Binder variants against the Xcc1710-like domain-containing protein

Target sequence: MKLHHTVTEHLNQFASYGDGFVKVNDVRYEGSLIVTPEEIREWRPTRFETLTPDDFAVLLELKPELVLLGTGNALRFPHPRLTAALAAAHVGFDAMDTGAMCRTFNILTAESRRVIAVVLGG

Starting binder sequence: QDAMERLLEEYEAVVRESAASAVRELRARGSSLPAKVERVAEARVERGREYFRAYREQGGDEELRRNLLSGMLIARAVFASPLDEPDQ

In silico complex, binder last:
Amino acid sequence: MKLHHTVTEHLNQFASYGDGFVKVNDVRYEGSLIVTPEEIREWRPTRFETLTPDDFAVLLELKPELVLLGTGNALRFPHPRLTAALAAAHVGFDAMDTGAMCRTFNILTAESRRVIAVVLGG
Amino acid sequence: QDAMERLLEEYEAVVRESAASAVRELRARGSSLPAKVERVAEARVERGREYFRAYREQGGDEELRRNLLSGMLIARAVFASPLDEPDQ
């Protein structure tokens, strides 16, 4: 699946997504990821049902303004207790299907927002 | 009238207005995506209500306000971009 986006040199953008993968720039990834405008890192959870509060708390070291969770083909929203550390640090959080997450990340990054995307693999 | 209740109503209006605009555009193009957009919009409205209930019980009005404001920003961004994805 191909996304429409403005080319933003030097910043990560989602180029496409599909069943079990995302493509950041020209590279395909099938595992769980943390994607910032400048970095791509592994993210430890592999399934929605195994998310823990620490999986979100570790993201604070990246100093996000906003965290977006891509939950696959269907929207699933984690209980607020899982993201409580983000809320306490005044970091915004939202969950959406992975396609919507990719589009939203690209839009907000192009507007110079400090957004971090986390996506579940598989 | 409670200020946080007014903010929740504003959040819901932004979600619904943004989704309705996207649905109109998609229908004009003959897209099959309007039903998905409407379901996503209703899920986002329900999520705002879940946040409202959870944080009001815990005295977390500042956290609730931040999440509702972020949600409005996100809704405008998500629904502003046309969906022209090919089938997998």

All structures and outcomes here were computed, with each verdict resting on a prediction rather than an experiment.

1. The first step introduced p.Asn67Gln + p.Asp87Glu into the binder. Asn67, in helix 3, had grazed target Gly92 and Phe93, while loop residue Asp87 had no stable contact. The predicted verdict was a greatly improved binder, which became the current lead. Gln67 hydrogen-bonded to the backbone of target Phe93. Glu87 met target Ser16 and Phe21, hydrogen-bonded to Ser16, paired backbones with Tyr17 and formed a salt bridge with Lys23. Longer side chains may have brought these polar groups within reach in this design, but neither mutation was tested alone.

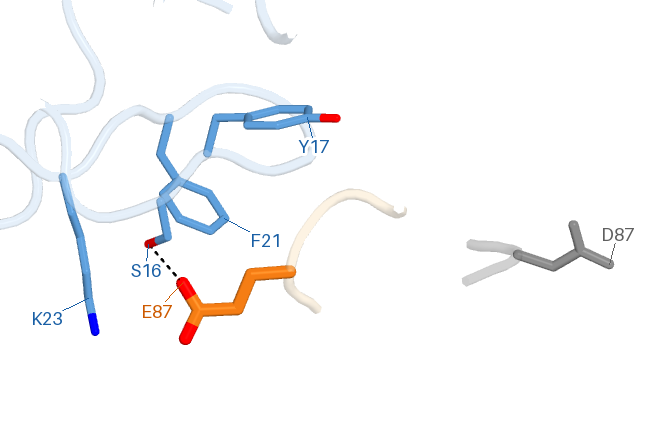
Binder p.Asp87Glu (old side chain gray, new orange) with target Ser16, Tyr17, Phe21 and Lys23 (blue), the old binder overlaid on the new pose. Throughout, dashed lines are the polar contacts of just the one model drawn; the discussion ignores those that don't recur across predictions.

2. In p.Ser70Phe + p.Glu87Ile, helix 3 lost a serine that had brushed target Leu66, Gly92 and Phe93, and the loop lost the glutamate paired with target Lys23. In short, binding was predicted to be worse, and the pair was dropped. Phe70 rested against target Glu65, Leu66 and Gly92, whereas Ile87 found no lasting partner. Either the lost polar contacts or the added bulk could have been responsible.

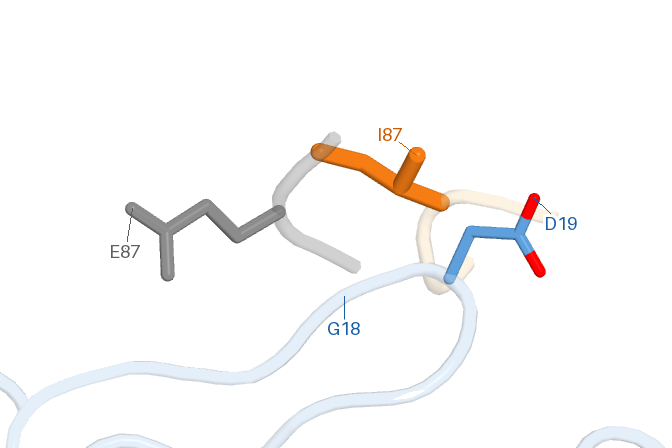
Binder p.Glu87Ile with target Gly18 and Asp19, the old binder overlaid on the new pose.

3. The mutations p.Glu62Lys + p.Leu73Gln altered helix 3, where Glu62 had touched target His90 and Leu73 had lain against target Leu108 and Arg113. The modelled complex was looser than with the current lead, which was retained. Lys62 made no consistent contact; Gln73 kept target Leu108 and hydrogen-bonded to Glu111 and Arg113. Those bonds apparently failed to offset the charge reversal, the loss of a hydrophobic side chain, or both.

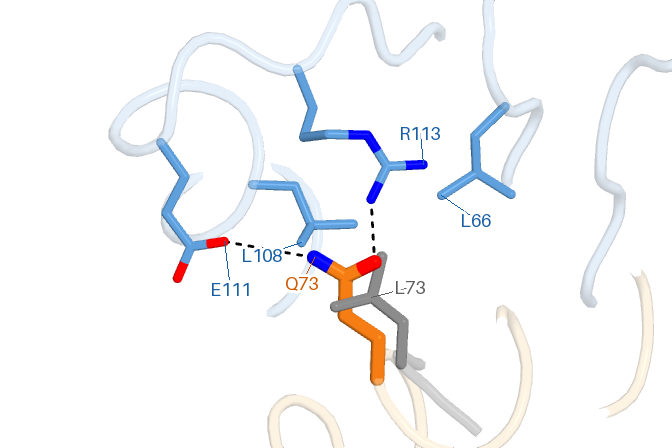
Binder p.Leu73Gln with target Leu66, Leu108, Glu111 and Arg113.

4. The loop mutations p.Pro86Tyr + p.Glu87Leu replaced a proline lying against target Tyr17 and the glutamate that engaged target Ser16, Tyr17, Phe21 and Lys23. The computed verdict was a severely impaired binder, which was discarded. It could not be placed reliably on the target, so no new contacts could be assigned. Losing proline's rigidity or glutamate's charge may have contributed.

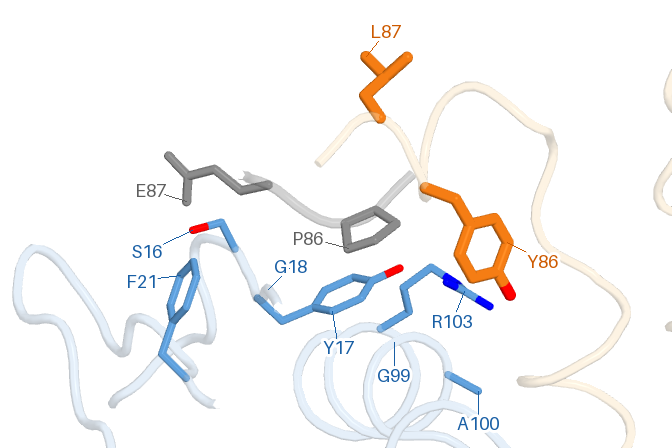
Binder p.Pro86Tyr + p.Glu87Leu, overlaid on the earlier pose, with target Ser16, Tyr17, Phe21 and Arg103.

5. In helix 2, p.Ala43Leu + p.Arg44Asn replaced an alanine that skimmed target Leu75 and Phe77 and an arginine that bonded to target Asp94 and the Ala95 backbone. In brief, much worse binding was expected, and the current lead stood. The variant's position on the target was uncertain. Short, neutral asparagine could not reproduce arginine's salt bridge, a plausible cause, although crowding by Leu43 was not excluded.

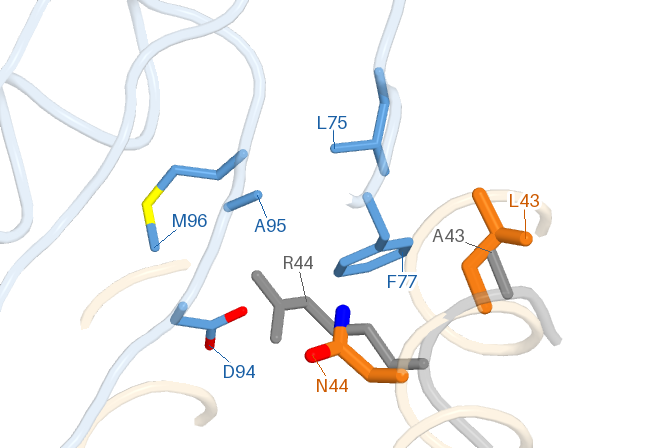
Binder p.Ala43Leu + p.Arg44Asn with target Leu75, Phe77, Asp94 and Ala95.

6. The pair p.Ala43Ser + p.Arg44Val changed the same alanine, near target Leu75 and Phe77, and the same arginine, bound to target Asp94 and Ala95. The complex was predicted to be far looser than with the current lead, and neither mutation was kept. Again, no dependable binding arrangement emerged. Because serine added little bulk, loss of binder Arg44 was the simplest explanation for both steps, though it was never isolated.

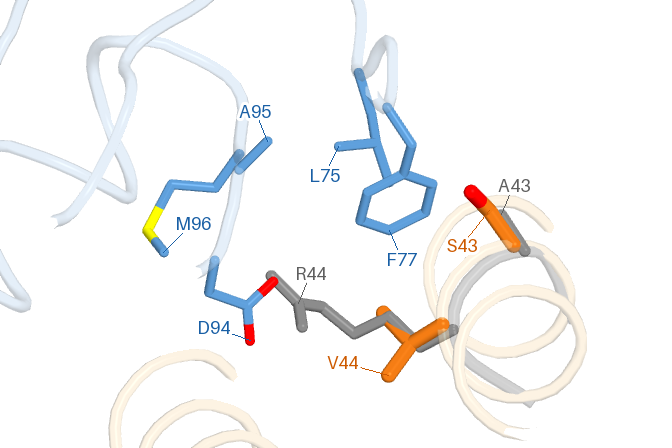
Binder p.Ala43Ser + p.Arg44Val, overlaid on the earlier pose, with target Leu75, Phe77, Asp94 and Ala95.

7. The single mutation p.Ala54Tyr replaced a helix 2 residue that had touched only target Pro80. The prediction indicated a greatly improved binder, and it became the current lead. Tyr54 spread across target His79, Pro80 and Arg81, while binder Gln67 gained contact with target Ala87 and a hydrogen bond to the Val91 backbone. The aromatic ring probably covered surface around the proline that a methyl group could not reach.

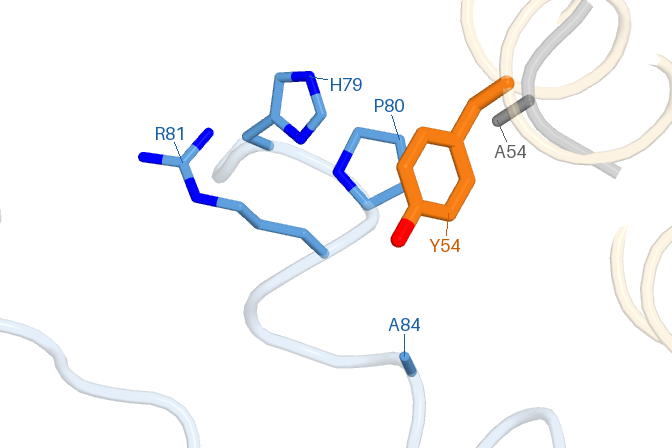
Binder p.Ala54Tyr with target His79, Pro80, Arg81 and Ala84.

8. With p.Arg47Gln, helix 2 lost an arginine that had lain against target Phe77, formed a salt bridge with Asp94 and hydrogen-bonded to the Phe93 backbone. In short, little change in binding was predicted, and Arg47 stayed. Gln47 retained only the Phe77 contact. Binder Ala77 gained target Leu108, while binder Gln67 lost its contacts from step 7. The salt bridge seemed dispensable, perhaps because binder Arg44 also paired with target Asp94.

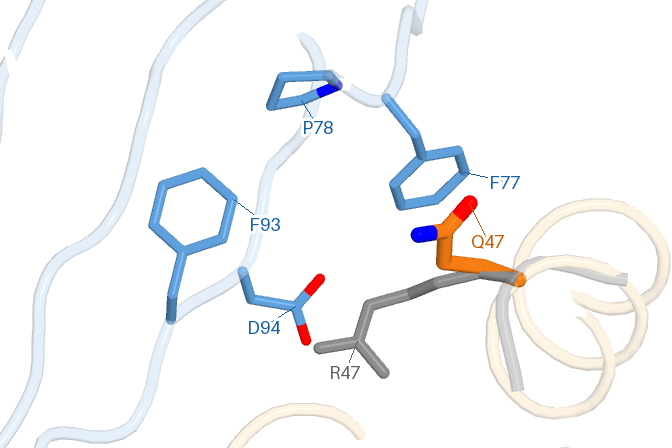
Binder p.Arg47Gln with target Phe77, Pro78, Phe93 and Asp94.

9. In helix 3, p.Arg66Phe + p.Gln67Met replaced two residues hydrogen-bonded to the target backbone, Arg66 at target Glu65 and His90, and Gln67 at target Val91 and Phe93. The modelled complex was about as tight as with the current lead, which was kept. Phe66 lay along target His90, Val91 and Gly92, and Met67 against target Ala87 and Phe93. Nonpolar packing, including new contacts with target Leu66 and Leu108 further along the helix, may have balanced the lost bonds.

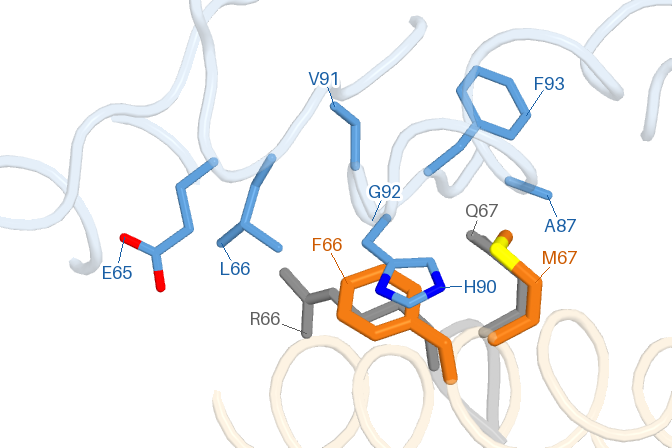
Binder p.Arg66Phe + p.Gln67Met with target Ala87, His90, Val91, Gly92 and Phe93.

10. The helix 3 pair p.Gln67His + p.Asp84Gly replaced the glutamine bonded to target Val91 and Phe93 and an aspartate whose backbone bonded to target Tyr17. The computed verdict was a roughly equivalent binder, which was not adopted. His67 only grazed target Phe93, while Gly84 preserved the backbone bond, which required no side chain. New hydrogen bonds from binder Arg47 and Tyr51 to target Pro78 and Thr83, respectively, possibly compensated.

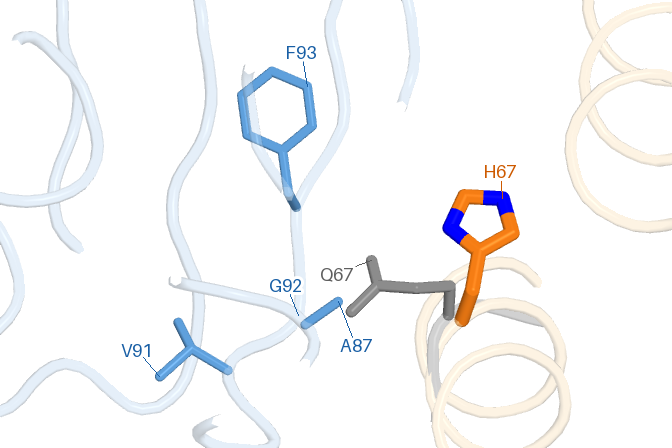
Binder p.Gln67His with target Ala87, Val91, Gly92 and Phe93.

11. Near the end of helix 3, p.Leu83Lys changed a residue in marginal contact with target Arg103. Put briefly, binding was expected to be much the same, and Leu83 remained. Lys83 was equally peripheral, and binder Asp84 lost its bond to target Tyr17. The position probably engaged the target too little for the added charge to matter.

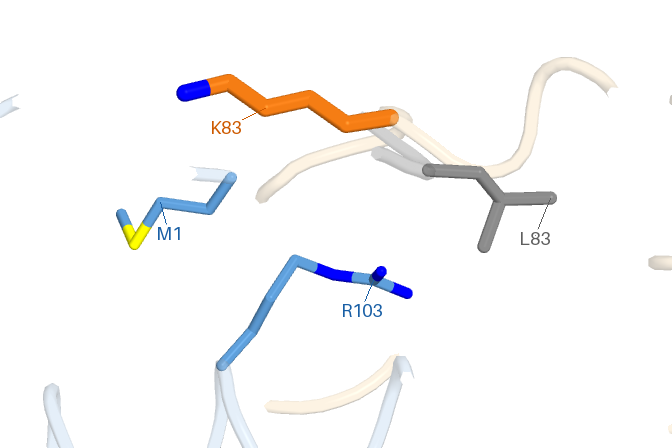
Binder p.Leu83Lys with target Met1 and Arg103.

12. The loop mutation p.Glu87Phe replaced the glutamate contacting target Ser16, Tyr17, Phe21 and Lys23. The complex was predicted to be about as tight as with the current lead, so the mutation was set aside. Phe87 settled against target Phe14, Ala15, Ser16, Tyr17, Cys102 and Arg103, and binder Asp84 again lost its bond. Aromatic packing could have substituted for the polar contacts, or the position may have contributed little in this design.

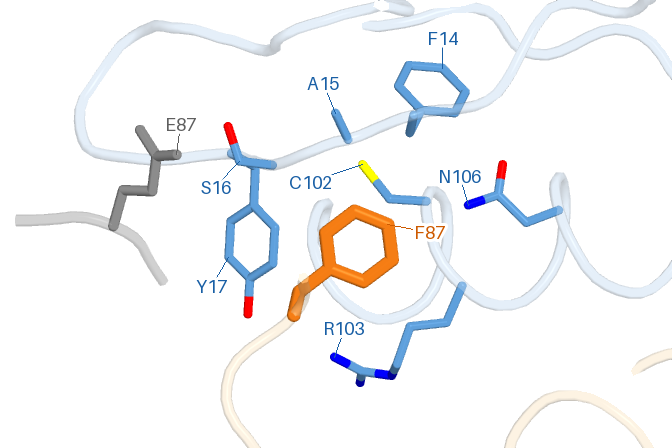
Binder p.Glu87Phe with target Phe14 to Tyr17, Cys102 and Arg103, the old binder overlaid on the new pose.

13. With p.Glu87Asn, the same glutamate, salt-bridged to target Lys23, gave way to a shorter, neutral residue. The predicted verdict was an essentially equivalent binder, and Glu87 stayed. Asn87 had no persistent contact, and binder Asp84 and Pro86 both disengaged from target Tyr17. This suggested that the loop's contacts in this region were dispensable, at least once binder Tyr54 was present.

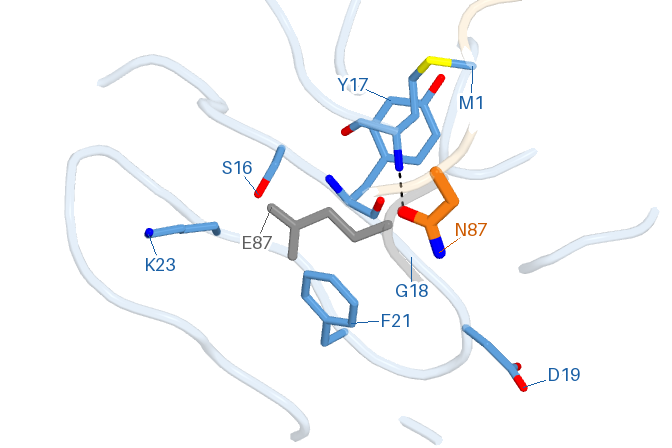
Binder p.Glu87Asn with target Ser16, Tyr17, Phe21 and Lys23.

14. In helix 3, p.Arg66Thr + p.Pro82Ala replaced the arginine bonded to the backbone of target Glu65 and His90 and a proline that brushed target Arg103. In short, better binding was predicted, and the variant became the current lead. Thr66 touched only target His90. Binder Arg47, Ala77 and Ser81 gained contacts with target Pro78, Leu108 and Arg103, respectively, while some contacts with target Ser16 and Tyr17 disappeared. Removing proline may have let the helix end settle against the target, but the two mutations were not separated.

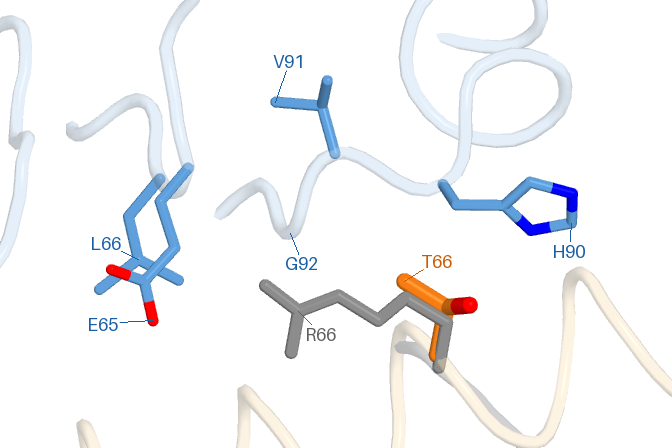
Binder p.Arg66Thr with target Glu65, His90, Val91 and Gly92.

15. The pair p.Ile74Pro + p.Ser81Arg also lay in helix 3, where Ile74 had contacted target Leu68 and Asp94, and Ser81 had hydrogen-bonded to target Arg103. The computed complex was far looser than with the current lead, and both mutations were rejected. Pro74 touched target Asp94 and Met96, while Arg81 scarcely reached target Arg103. Binder Lys36 lost its salt bridge to target Asp97, and binder Ala77 parted from target Leu108. Proline may have distorted the helix, and the two arginines may have repelled each other.

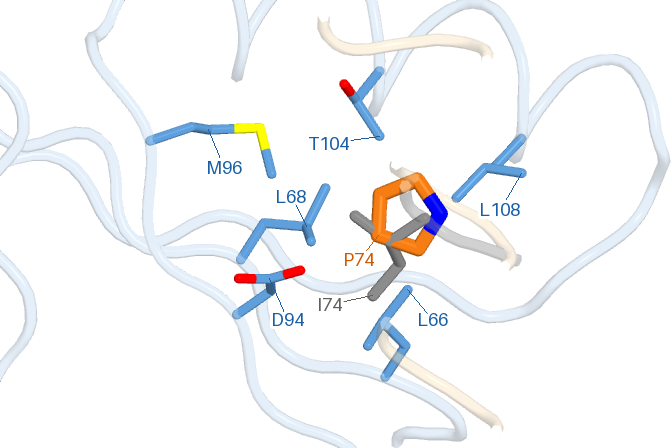
Binder p.Ile74Pro with target Leu68, Asp94, Met96 and Leu108.

16. The mutations p.Tyr54Phe + p.Glu85Ala altered the helix 2 tyrosine covering target His79, Pro80 and Arg81 and a loop glutamate salt-bridged to target Arg103. The modelled verdict was a comparable binder, which was not carried forward. Phe54 kept the same partners, suggesting that the ring mattered more than the hydroxyl. Ala85 hardly touched target Arg103, a loss perhaps offset as binder Tyr55 met target Ala87 and binder Arg47 switched from target Pro78 to Asp94.

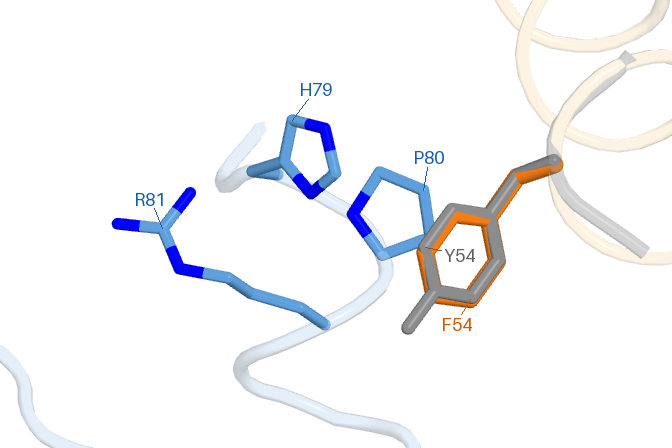
Binder p.Tyr54Phe with target His79, Pro80 and Arg81.

17. In helix 3, p.Gln67Tyr + p.Ser70Ile replaced the glutamine bonded to target Val91 and Phe93 and the serine skimming target Leu66, Gly92 and Phe93. In brief, no clear change in binding was expected, and the current lead stood. Tyr67 only brushed target Phe93, and Ile70 rested on target Gly92. New hydrogen bonds from binder Tyr51 and Thr66 to target Thr83 and His90, respectively, may have made up for those lost.

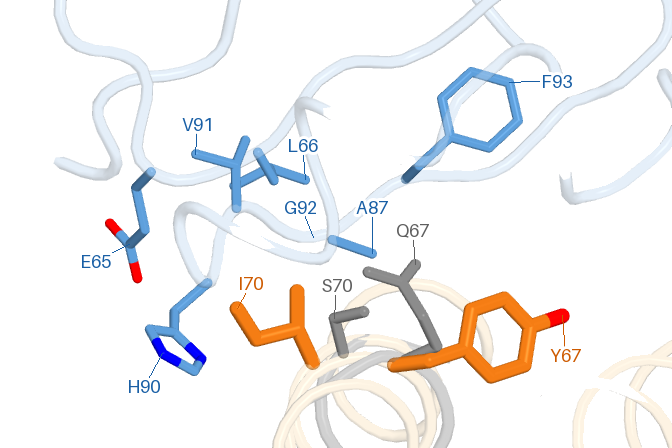
Binder p.Gln67Tyr + p.Ser70Ile with target Leu66, Val91, Gly92 and Phe93.

The best design in the series, from step 14, carried p.Ala54Tyr + p.Arg66Thr + p.Asn67Gln + p.Pro82Ala + p.Asp87Glu. It was predicted to bind far better than the starting binder, with a confidently modelled interface.

Final binder sequence: QDAMERLLEEYEAVVRESAASAVRELRARGSSLPAKVERVAEARVERGREYFRYYREQGGDEELRTQLLSGMLIARAVFASALDEPEQ

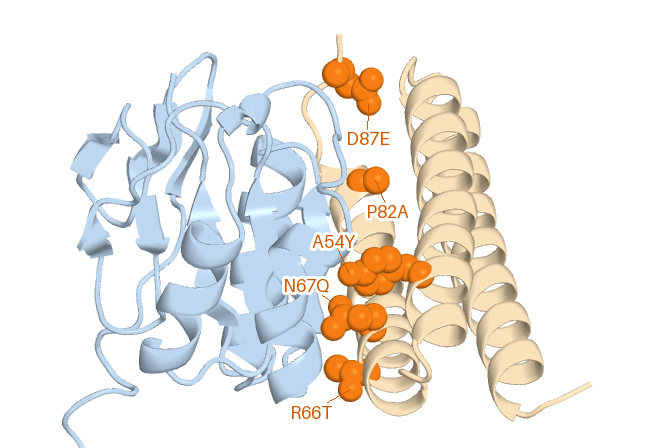
The final complex, with the target pale blue, the binder pale orange and side chains differing from the start as orange spheres.

Overall, the predictions favored an interface carried by binder helices 2 and 3. The clearest preference was for an aromatic ring at binder position 54, over target His79, Pro80 and Arg81. Evidence from paired mutations also supported arginine at 44 against target Asp94, hydrophobic residues suited to a helix at 73 and 74 against target Leu108 and Leu68, and a small polar residue at 81 beside target Arg103. Binder Thr66 with Ala82, and Gln67 with Glu87, were favored as pairs, although positions 67 and 87 accepted varied side chains once Tyr54 was present. Positions 47 and 83 each tolerated the one substitution tried. The changes to avoid, each seen only alongside a second mutation, were chiefly removal of binder Arg44, proline at 74, arginine at 81 and joint replacement of Pro86 and Glu87 with bulky residues. The predictions also disfavored, less strongly, Phe70 with Ile87 and Lys62 with Gln73.